The target is the NAD(P)H-binding protein from Limosilactobacillus fermentum, and the binder is a 63-residue miniprotein.

Target sequence, possibly one domain of the protein: MASRPNGQVADRRGRNRLYRRLAGENLLQVDLNGAVKLMQAANLAGVKRFVMLSSAYSMDQAMWGKVKTLRDITDYNIARYFADKWLVDESGLDYTLVQAGILTEEPGTGKIELNPAQSDSNAIPDVAHTIVAALAEPATVKKVFIIKNGSTPIEEALKTC

Starting binder sequence: MDELEKEVEKLEEKKGVDVRVTEVDIDGETFYNMVIFDSKGNFKFYSFPMTEKQLELMIKEMR

Co-folded model of the target and the binder:
Amino acid sequence: MASRPNGQVADRRGRNRLYRRLAGENLLQVDLNGAVKLMQAANLAGVKRFVMLSSAYSMDQAMWGKVKTLRDITDYNIARYFADKWLVDESGLDYTLVQAGILTEEPGTGKIELNPAQSDSNAIPDVAHTIVAALAEPATVKKVFIIKNGSTPIEEALKTC
Amino acid sequence: MDELEKEVEKLEEKKGVDVRVTEVDIDGETFYNMVIFDSKGNFKFYSFPMTEKQLELMIKEMR
Repeated sequence: MASRPNGQVADRRGRNRLYRRLAGENLLQVDLNGAVKLMQAANLAGVKRFVMLSSAYSMDQAMWGKVKTLRDITDYNIARYFADKWLVDESGLDYTLVQAGILTEEPGTGKIELNPAQSDSNAIPDVAHTIVAALAEPATVKKVFIIKNGSTPIEEALKTC
Repeated sequence: MDELEKEVEKLEEKKGVDVRVTEVDIDGETFYNMVIFDSKGNFKFYSFPMTEKQLELMIKEMR
């Protein structure tokens, strides 16, 4: 019941994940769903640092007509827009919003391009690497940036966001 | 799912974090959200819905 806004209850394996949380945490605090509910829960718990993965141009509606994946305005695109805007404009968190392009399963290179002229693809391992590196990089606090497969080492790129 | 669960457990052990994975059905297809908490229960990361394989790859690199 508490996870309904984000979807269905997980199968037997996912029950193990939910059981662990239930056994170790206050159920009312943990069962908030959706990005905004998690941001509100973070505020109530006094959590400051919050890294979120989102999509290129998620908050730039002028680009939606120009980008194939955003051209069809969907409930998801709209929900993402408001969640991202709330994080940036309302949350008060020490956020980092990483905006990825099309996720691909190719091996990572350890390199990205920040804020490219056009978004493109991201190898998933490089997205993960970027998220972990952002947690450790003060320059990313309260920053929003688009990433693309590129030629700059991830840690180096993040210093200039 | 068995591989995703194994990768989650490895990440939790290696980094001392708690990971919540929630199943989401979008237009008849199954996707997964991930939230990572640090050892003090603070939120550190929230992902948008991904396929099971995409999330496995994310987790492997985060370790």

Every structure and every binding effect described here is computed, not measured in a laboratory. The reference is always the best design so far, and at first it is the starting binder.

The first step makes the edit F43P in a binder loop. F43 packs against L38, A41, A42 and F50 of the target. When F43P is modeled, the complex with the target is strongly stabilized, so the edit is carried forward. P43 keeps only L38 and A42, but the predicted pose shifts: binder D18 now forms a salt bridge with target R15, and binder T22 and V24 reach target V30 and L27. The gain probably comes from this resettling, since the proline itself touches less than the phenylalanine did.

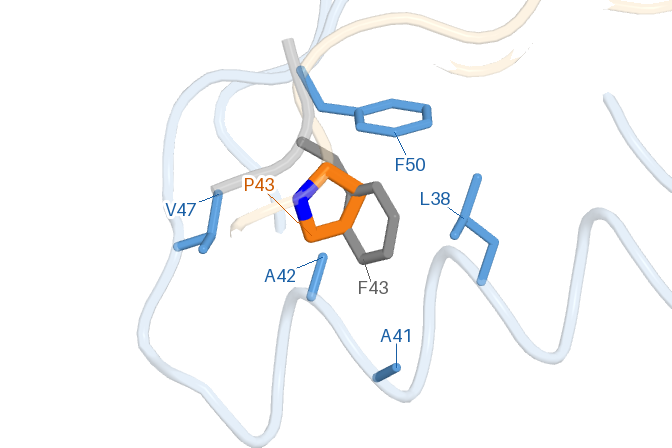
The edit F43P beside target residues L38, A41, A42, V47 and F50, with the old side chain gray, the new one orange and the target blue. Here and below, any dashes link polar atoms that lie close in one sampled model; the discussion ignores those that don't recur across predictions.

The next step is V24I, on the binder's first strand, where V24 packs on target L27 and V30. For the V24I variant, the interface is predicted to bind about as well as before, and the reference stays. I24 still packs on L27 but not on V30, and the D18 salt bridge is lost while binder I26 gains target Y76. One greasy side chain replaces another, which may be why little changes.

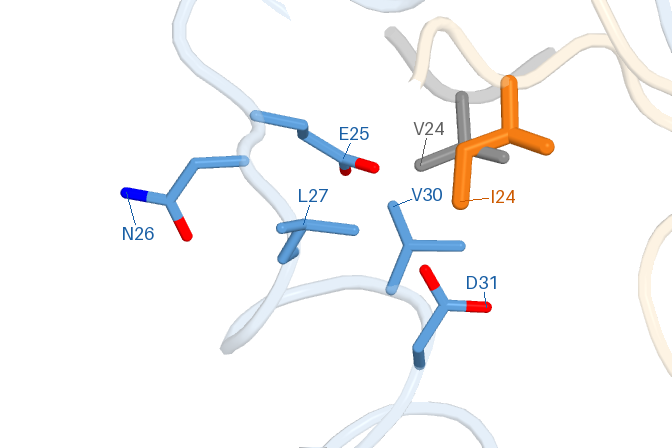
The edit V24I near target residues E25, N26, L27, V30 and D31.

Two edits come together in E5I/P49H. E5, on the first helix, has no steady target contact, while P49, in a loop, packs on target D31. The predicted verdict on the pair is strongly destabilizing for binding, and it is dropped. That is not obvious from the new contacts: I5 packs on target R17, and H49 hydrogen-bonds to D31 and packs on Y76. Contacts made by T22 and V24 disappear, but these hardly explain so large a loss, and the pair cannot say which edit is responsible.

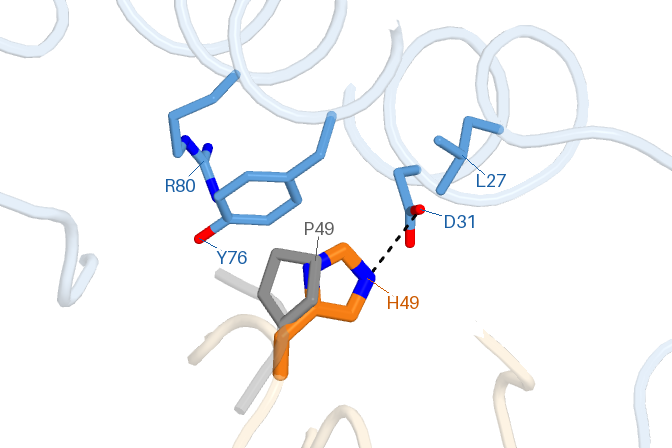
The edit P49H near target residues L27, D31, Y76 and R80.

E13Y returns to the first helix, where E13 forms a salt bridge with target R12. The variant is predicted to be on par with the reference, which is unchanged. Y13 finds no steady partner, and binder N33 also loses a hydrogen bond to target D31. A salt bridge that can vanish at so little predicted cost probably contributes little here.

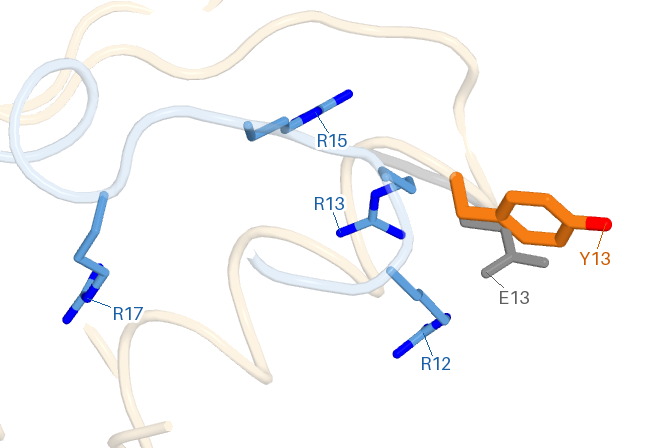
The edit E13Y near target residues R12, R13, R15 and R17.

L4K/P49E is another pair. L4 only grazes target R21, and P49 again sits against D31. The predicted effect on binding is strongly unfavorable, so neither edit is kept. The variant has no reliable modeled pose, and its new contacts cannot be read. E49 would bring negative charge to a spot beside the negative D31, a plausible source of trouble, though L4K could also contribute.

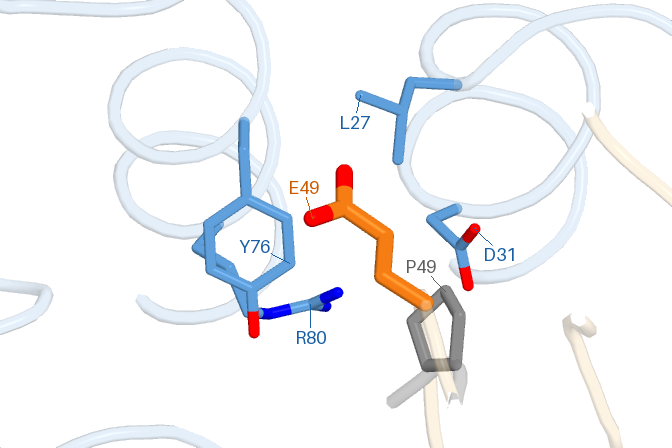
The edit P49E, laid onto the earlier design's pose, near target residues L27, D31, Y76 and R80.

F45W concerns the binder's third strand, where F45 packs on target V51, L53 and I131. When F45W is modeled, the complex is strongly destabilized, and the reference stands. W45 touches the same three residues, so the contact list alone does not explain the loss. Tryptophan is larger than phenylalanine, and it may fit this greasy site poorly. Elsewhere, K44 loses its packing on target R49 and F48 its packing on S55.

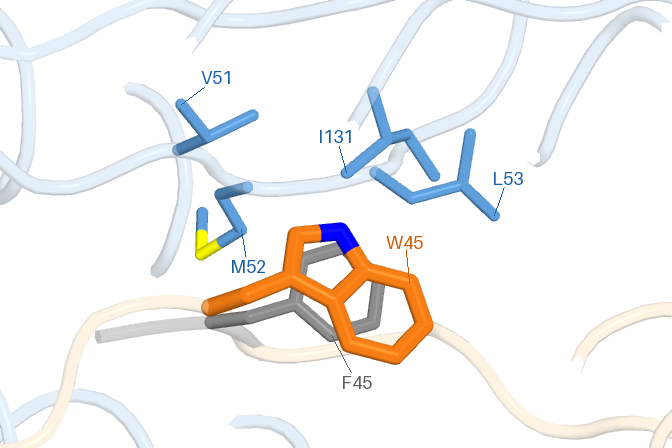
The edit F45W near target residues V51, M52, L53 and I131.

F48Q trades an aromatic side chain for a polar one. F48 packs on target L53, S54, S55 and L103, and its backbone hydrogen-bonds with the backbone of L53. For the F48Q variant, the interface is predicted to bind no differently, and the edit is set aside. Q48 keeps the backbone bond and the packing on L53 and S54, and its side chain hydrogen-bonds to S55. These polar contacts probably make up for the lost greasy ones.

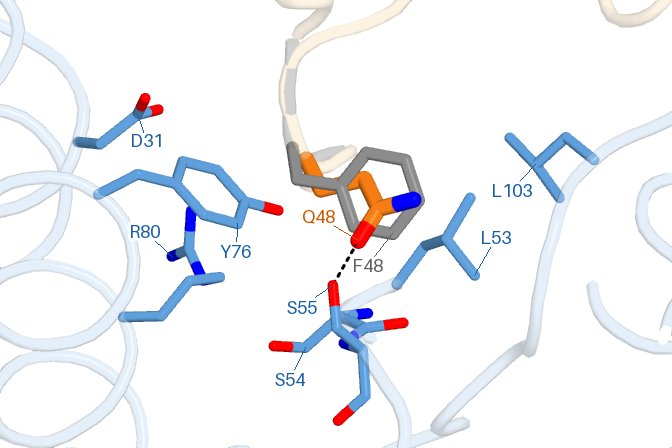
The edit F48Q near target residues D31, L53, S54, S55, Y76, R80 and L103.

D25N removes a negative charge from the first strand. D25 makes only slight contact with target E25, N26 and L27. The predicted verdict is neutral for binding, and the reference remains. N25 has no steady contact of its own, and some packing by T22 and V24 is lost while I26 gains Y76. With so little contact to begin with, the charge probably matters little.

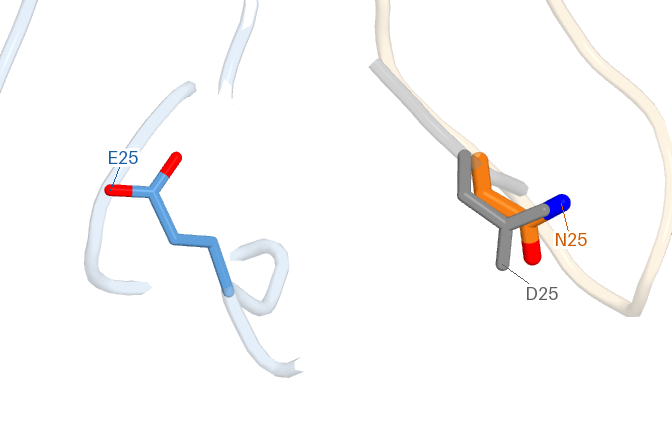
The edit D25N near target residue E25.

V21I, also on the first strand, enlarges a side chain whose backbone hydrogen-bonds with the backbones of target R20 and L22. The variant is likely on par with the reference by prediction, and it is not adopted. The backbone of I21 pairs with that of target Y19 instead. The strand still has a backbone partner, which may be why the extra bulk makes no difference.

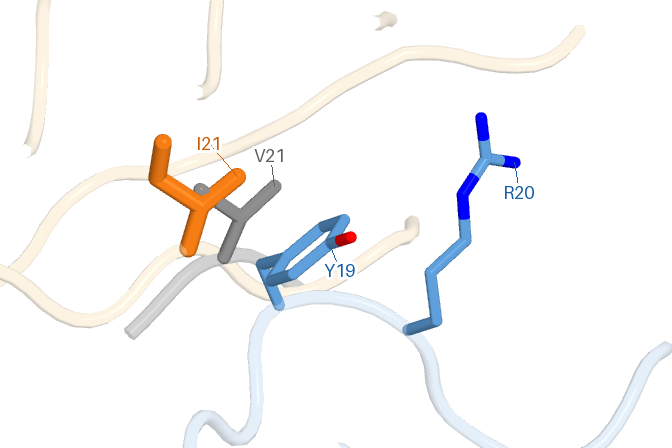
The edit V21I near target residues Y19 and R20.

E61Y/M62E changes two neighbors on the second helix. E61 packs on target P125 and A128, and M62 on A128, I131 and V132. The pair's predicted effect on binding is strongly unfavorable, and both edits are dropped. Y61 keeps only P125, and E62 only V132. Putting a charge at 62, against greasy target residues, is a likely cost, but the share owed to Y61 is unknown.

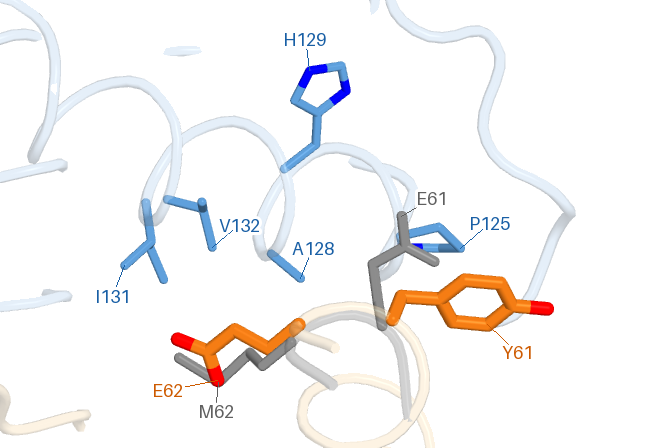
The edits E61Y and M62E near target residues P125, A128, H129, I131 and V132.

In E5K/M58Q, E5 again has no steady contact, while M58, on the second helix, packs on target I124, V127 and A128. When the pair is modeled, the complex is strongly destabilized, and the reference stays as it was. No dependable pose emerges, so the new contacts are unknown. Q58 would set a polar side chain against a greasy patch, a plausible reason, though E5K is not ruled out.

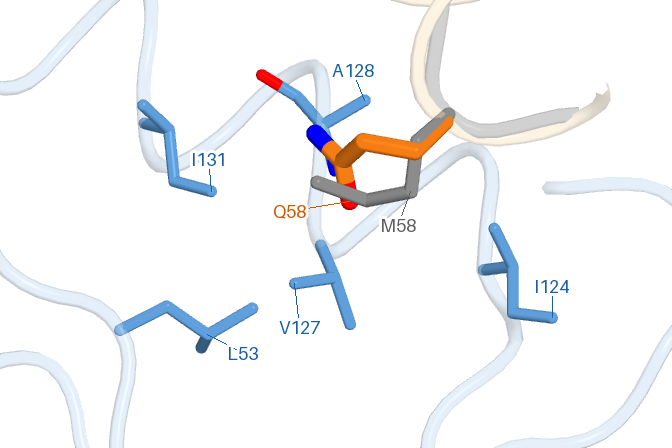
The edit M58Q, laid onto the earlier design's pose, near target residues L53, I124, V127, A128 and I131.

R20K swaps one positive side chain for another on the first strand. The binder's R20 just brushes the target's own R20. For the R20K variant, the interface is predicted to bind no differently, and the reference is kept. K20 has no steady contact, and M62 loses I131. The charge is unchanged and the original contact was faint, which fits the flat result.

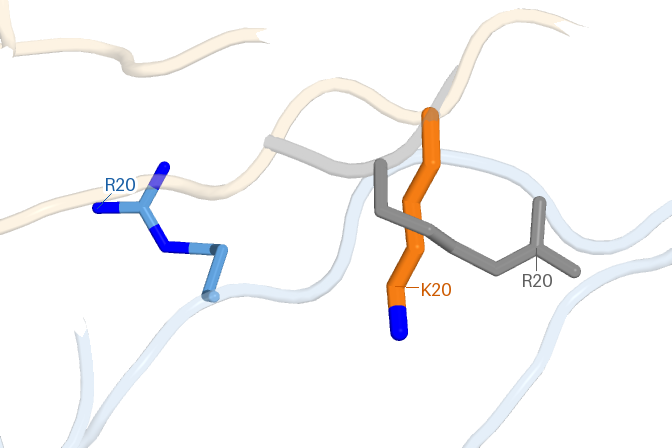
The binder edit R20K near the target's own R20.

F45K puts a charge at the site tried earlier with tryptophan, where F45 packs on V51, L53 and I131. Its predicted verdict is strongly destabilizing for binding, and it is rejected. K45 holds only I131, and the D18 salt bridge and K44's contacts with R49 are lost as well. A charged side chain is probably a poor match for such greasy neighbors.

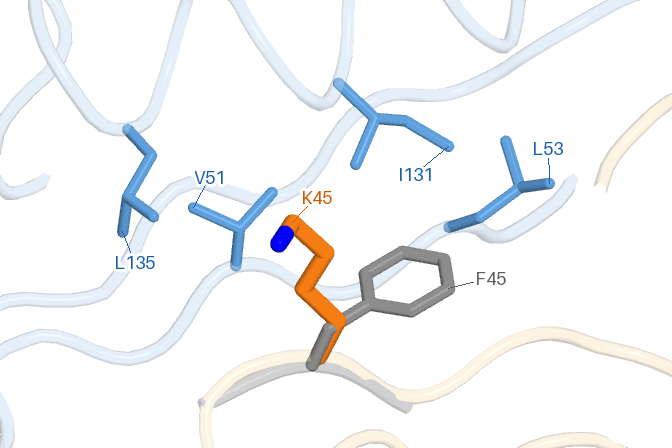
The edit F45K near target residues V51, L53, I131 and L135.

M58F replaces one greasy side chain with an aromatic one, where M58 packs on I124, V127 and A128. The variant is predicted to bind more tightly than the reference, a plain improvement, and becomes the new reference. F58 keeps all three contacts and adds L53, although M62 loses A128 and I131. The broad, greasy ring probably suits this patch.

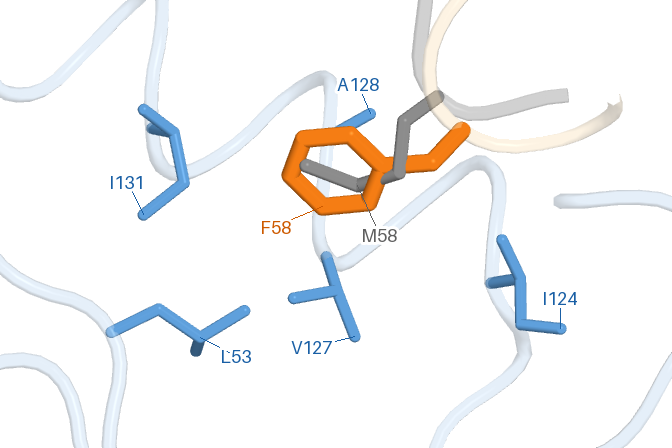
The edit M58F near target residues L53, I124, V127, A128 and I131.

V24E brings a negative charge to position 24, where V24 now packs on target L27 and Y76. The predicted effect on binding is null, and the edit is not carried forward. E24 forms a salt bridge with target R21 but also lies close to the negative D31. The attraction and the repulsion may roughly cancel.

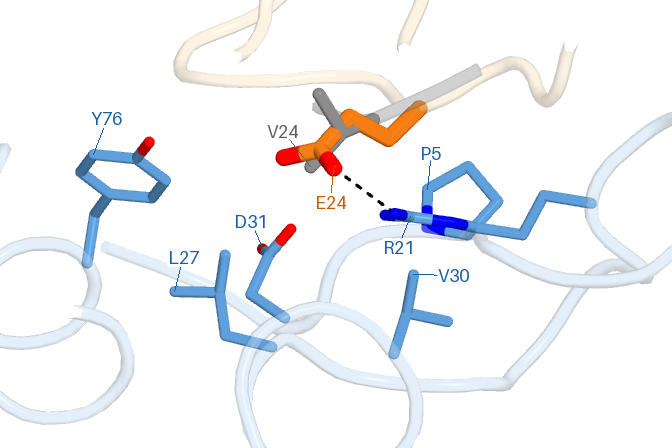
The edit V24E near target residues P5, R21, L27, V30, D31 and Y76.

D25E/F58V pairs a slightly longer acid at 25, where D25 scarcely meets target L27, with a smaller side chain at 58, where F58 packs on L53, I124, V127 and A128. When the pair is modeled, the complex is destabilized, plainly but not drastically, and the reference holds. E25 still makes only faint contacts, while V58 keeps I124 alone. The smaller side chain probably leaves the patch less well covered, though the two edits are not separated.

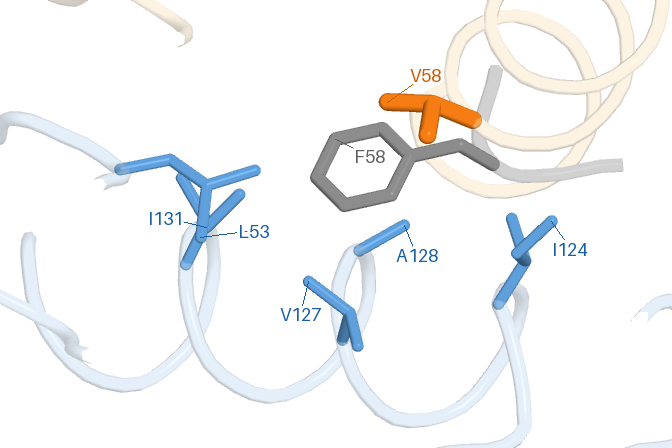
The edit F58V near target residues L53, I124, V127, A128 and I131.

K44I/E61G changes the third strand and the second helix together. K44 packs on target R49 and its side chain hydrogen-bonds to R49's backbone, while its own backbone pairs with V51. E61 packs on P125, A128 and H129. For this variant, the interface is predicted to bind better, a plain gain, and both edits are carried forward. I44 keeps the backbone pairing and packs on L135, G61 makes only light contact, and F58 and M62 both now reach I131. Greasy contact with L135 may help, but the pair does not show how much either edit contributes.

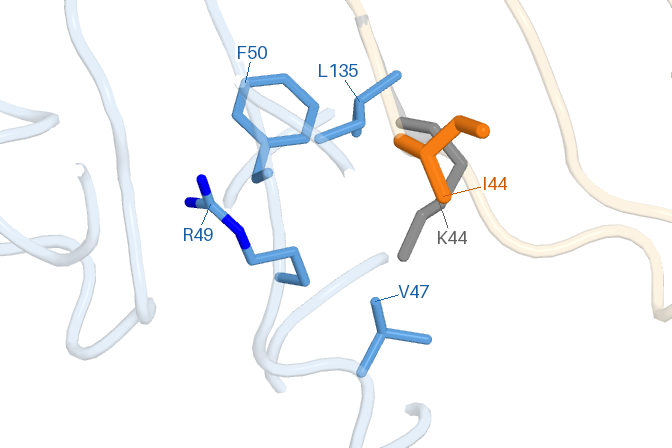
The edit K44I near target residues V47, R49, F50 and L135.

Q54V, on the second helix, replaces a polar side chain that packs on target I124. Its predicted verdict is neutral for binding, and the reference stays. V54 packs on the same I124, so the unchanged contact agrees with the unchanged prediction.

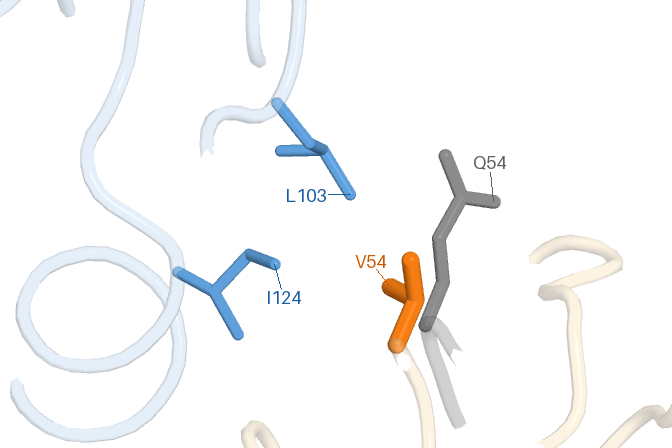
The edit Q54V near target residues L103 and I124.

E12D/V24W joins a shorter acid at 12, where E12 has no steady contact, to a much larger side chain at 24, where V24 packs on N26, L27 and V30. The pair is predicted to bind more loosely than the reference, a plain loss, and is dropped. W24 keeps those contacts and adds E25, and D12 skims R15 and N16. Yet I26 loses L27 and Y46 loses M52. The bulk of tryptophan may disturb its surroundings, but the contacts do not settle the matter.

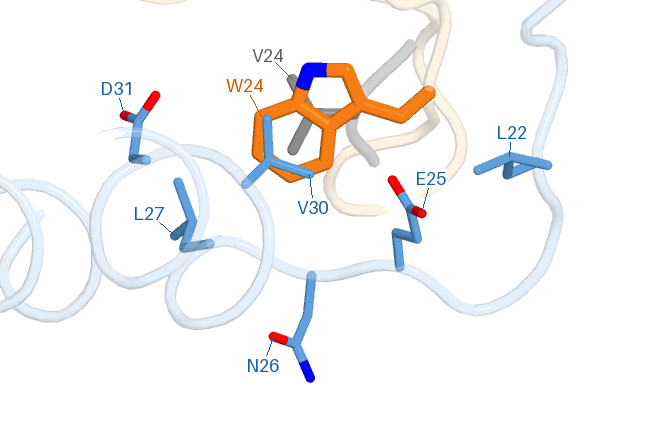
The edit V24W near target residues L22, E25, N26, L27, V30 and D31.

The overall best is therefore the design carrying F43P, M58F, K44I and E61G, predicted to bind far better than the starting binder.

Final binder sequence: MDELEKEVEKLEEKKGVDVRVTEVDIDGETFYNMVIFDSKGNPIFYSFPMTEKQLELFIKGMR

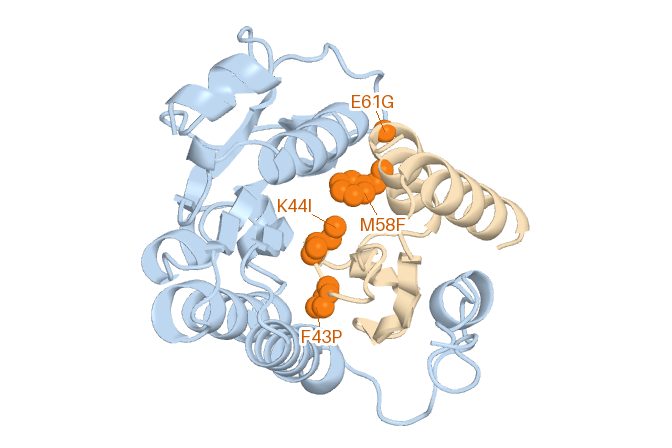
The whole final complex, with the target pale blue, the binder pale orange and the side chains that differ from the start as orange spheres.

The predictions favor a binder that meets this target with greasy side chains of the right size. Position 45 is the clearest case: phenylalanine suits V51, L53 and I131, while tryptophan and lysine are both predicted to cost a great deal. Position 58 favors phenylalanine over methionine against L53, I124, V127, A128 and I131. Valine and glutamine there coincide with losses, each alongside a second edit. Position 43 favors proline, through a shift of the whole pose more than through its own contacts.

Other lessons are less certain. Isoleucine at 44 and glycine at 61 arrive together, so their separate worth is unknown. Methionine at 62 faces greasy residues, and a charge there is best avoided, though it was tried only alongside E61Y. Proline at 49 is the safer choice, since histidine and glutamate both appear in much weaker pairs, and so is glutamate at 5, for the same reason.

Positions 13, 20, 21, 48 and 54 each tolerate the one substitution tried. Position 24 accepts valine, isoleucine or glutamate, but tryptophan appears only in a weaker pair. At 25, asparagine is tolerated, and glutamate is untested on its own. More contacts do not guarantee a better prediction: what seems to count is a side chain whose size and polarity match the target residues around it.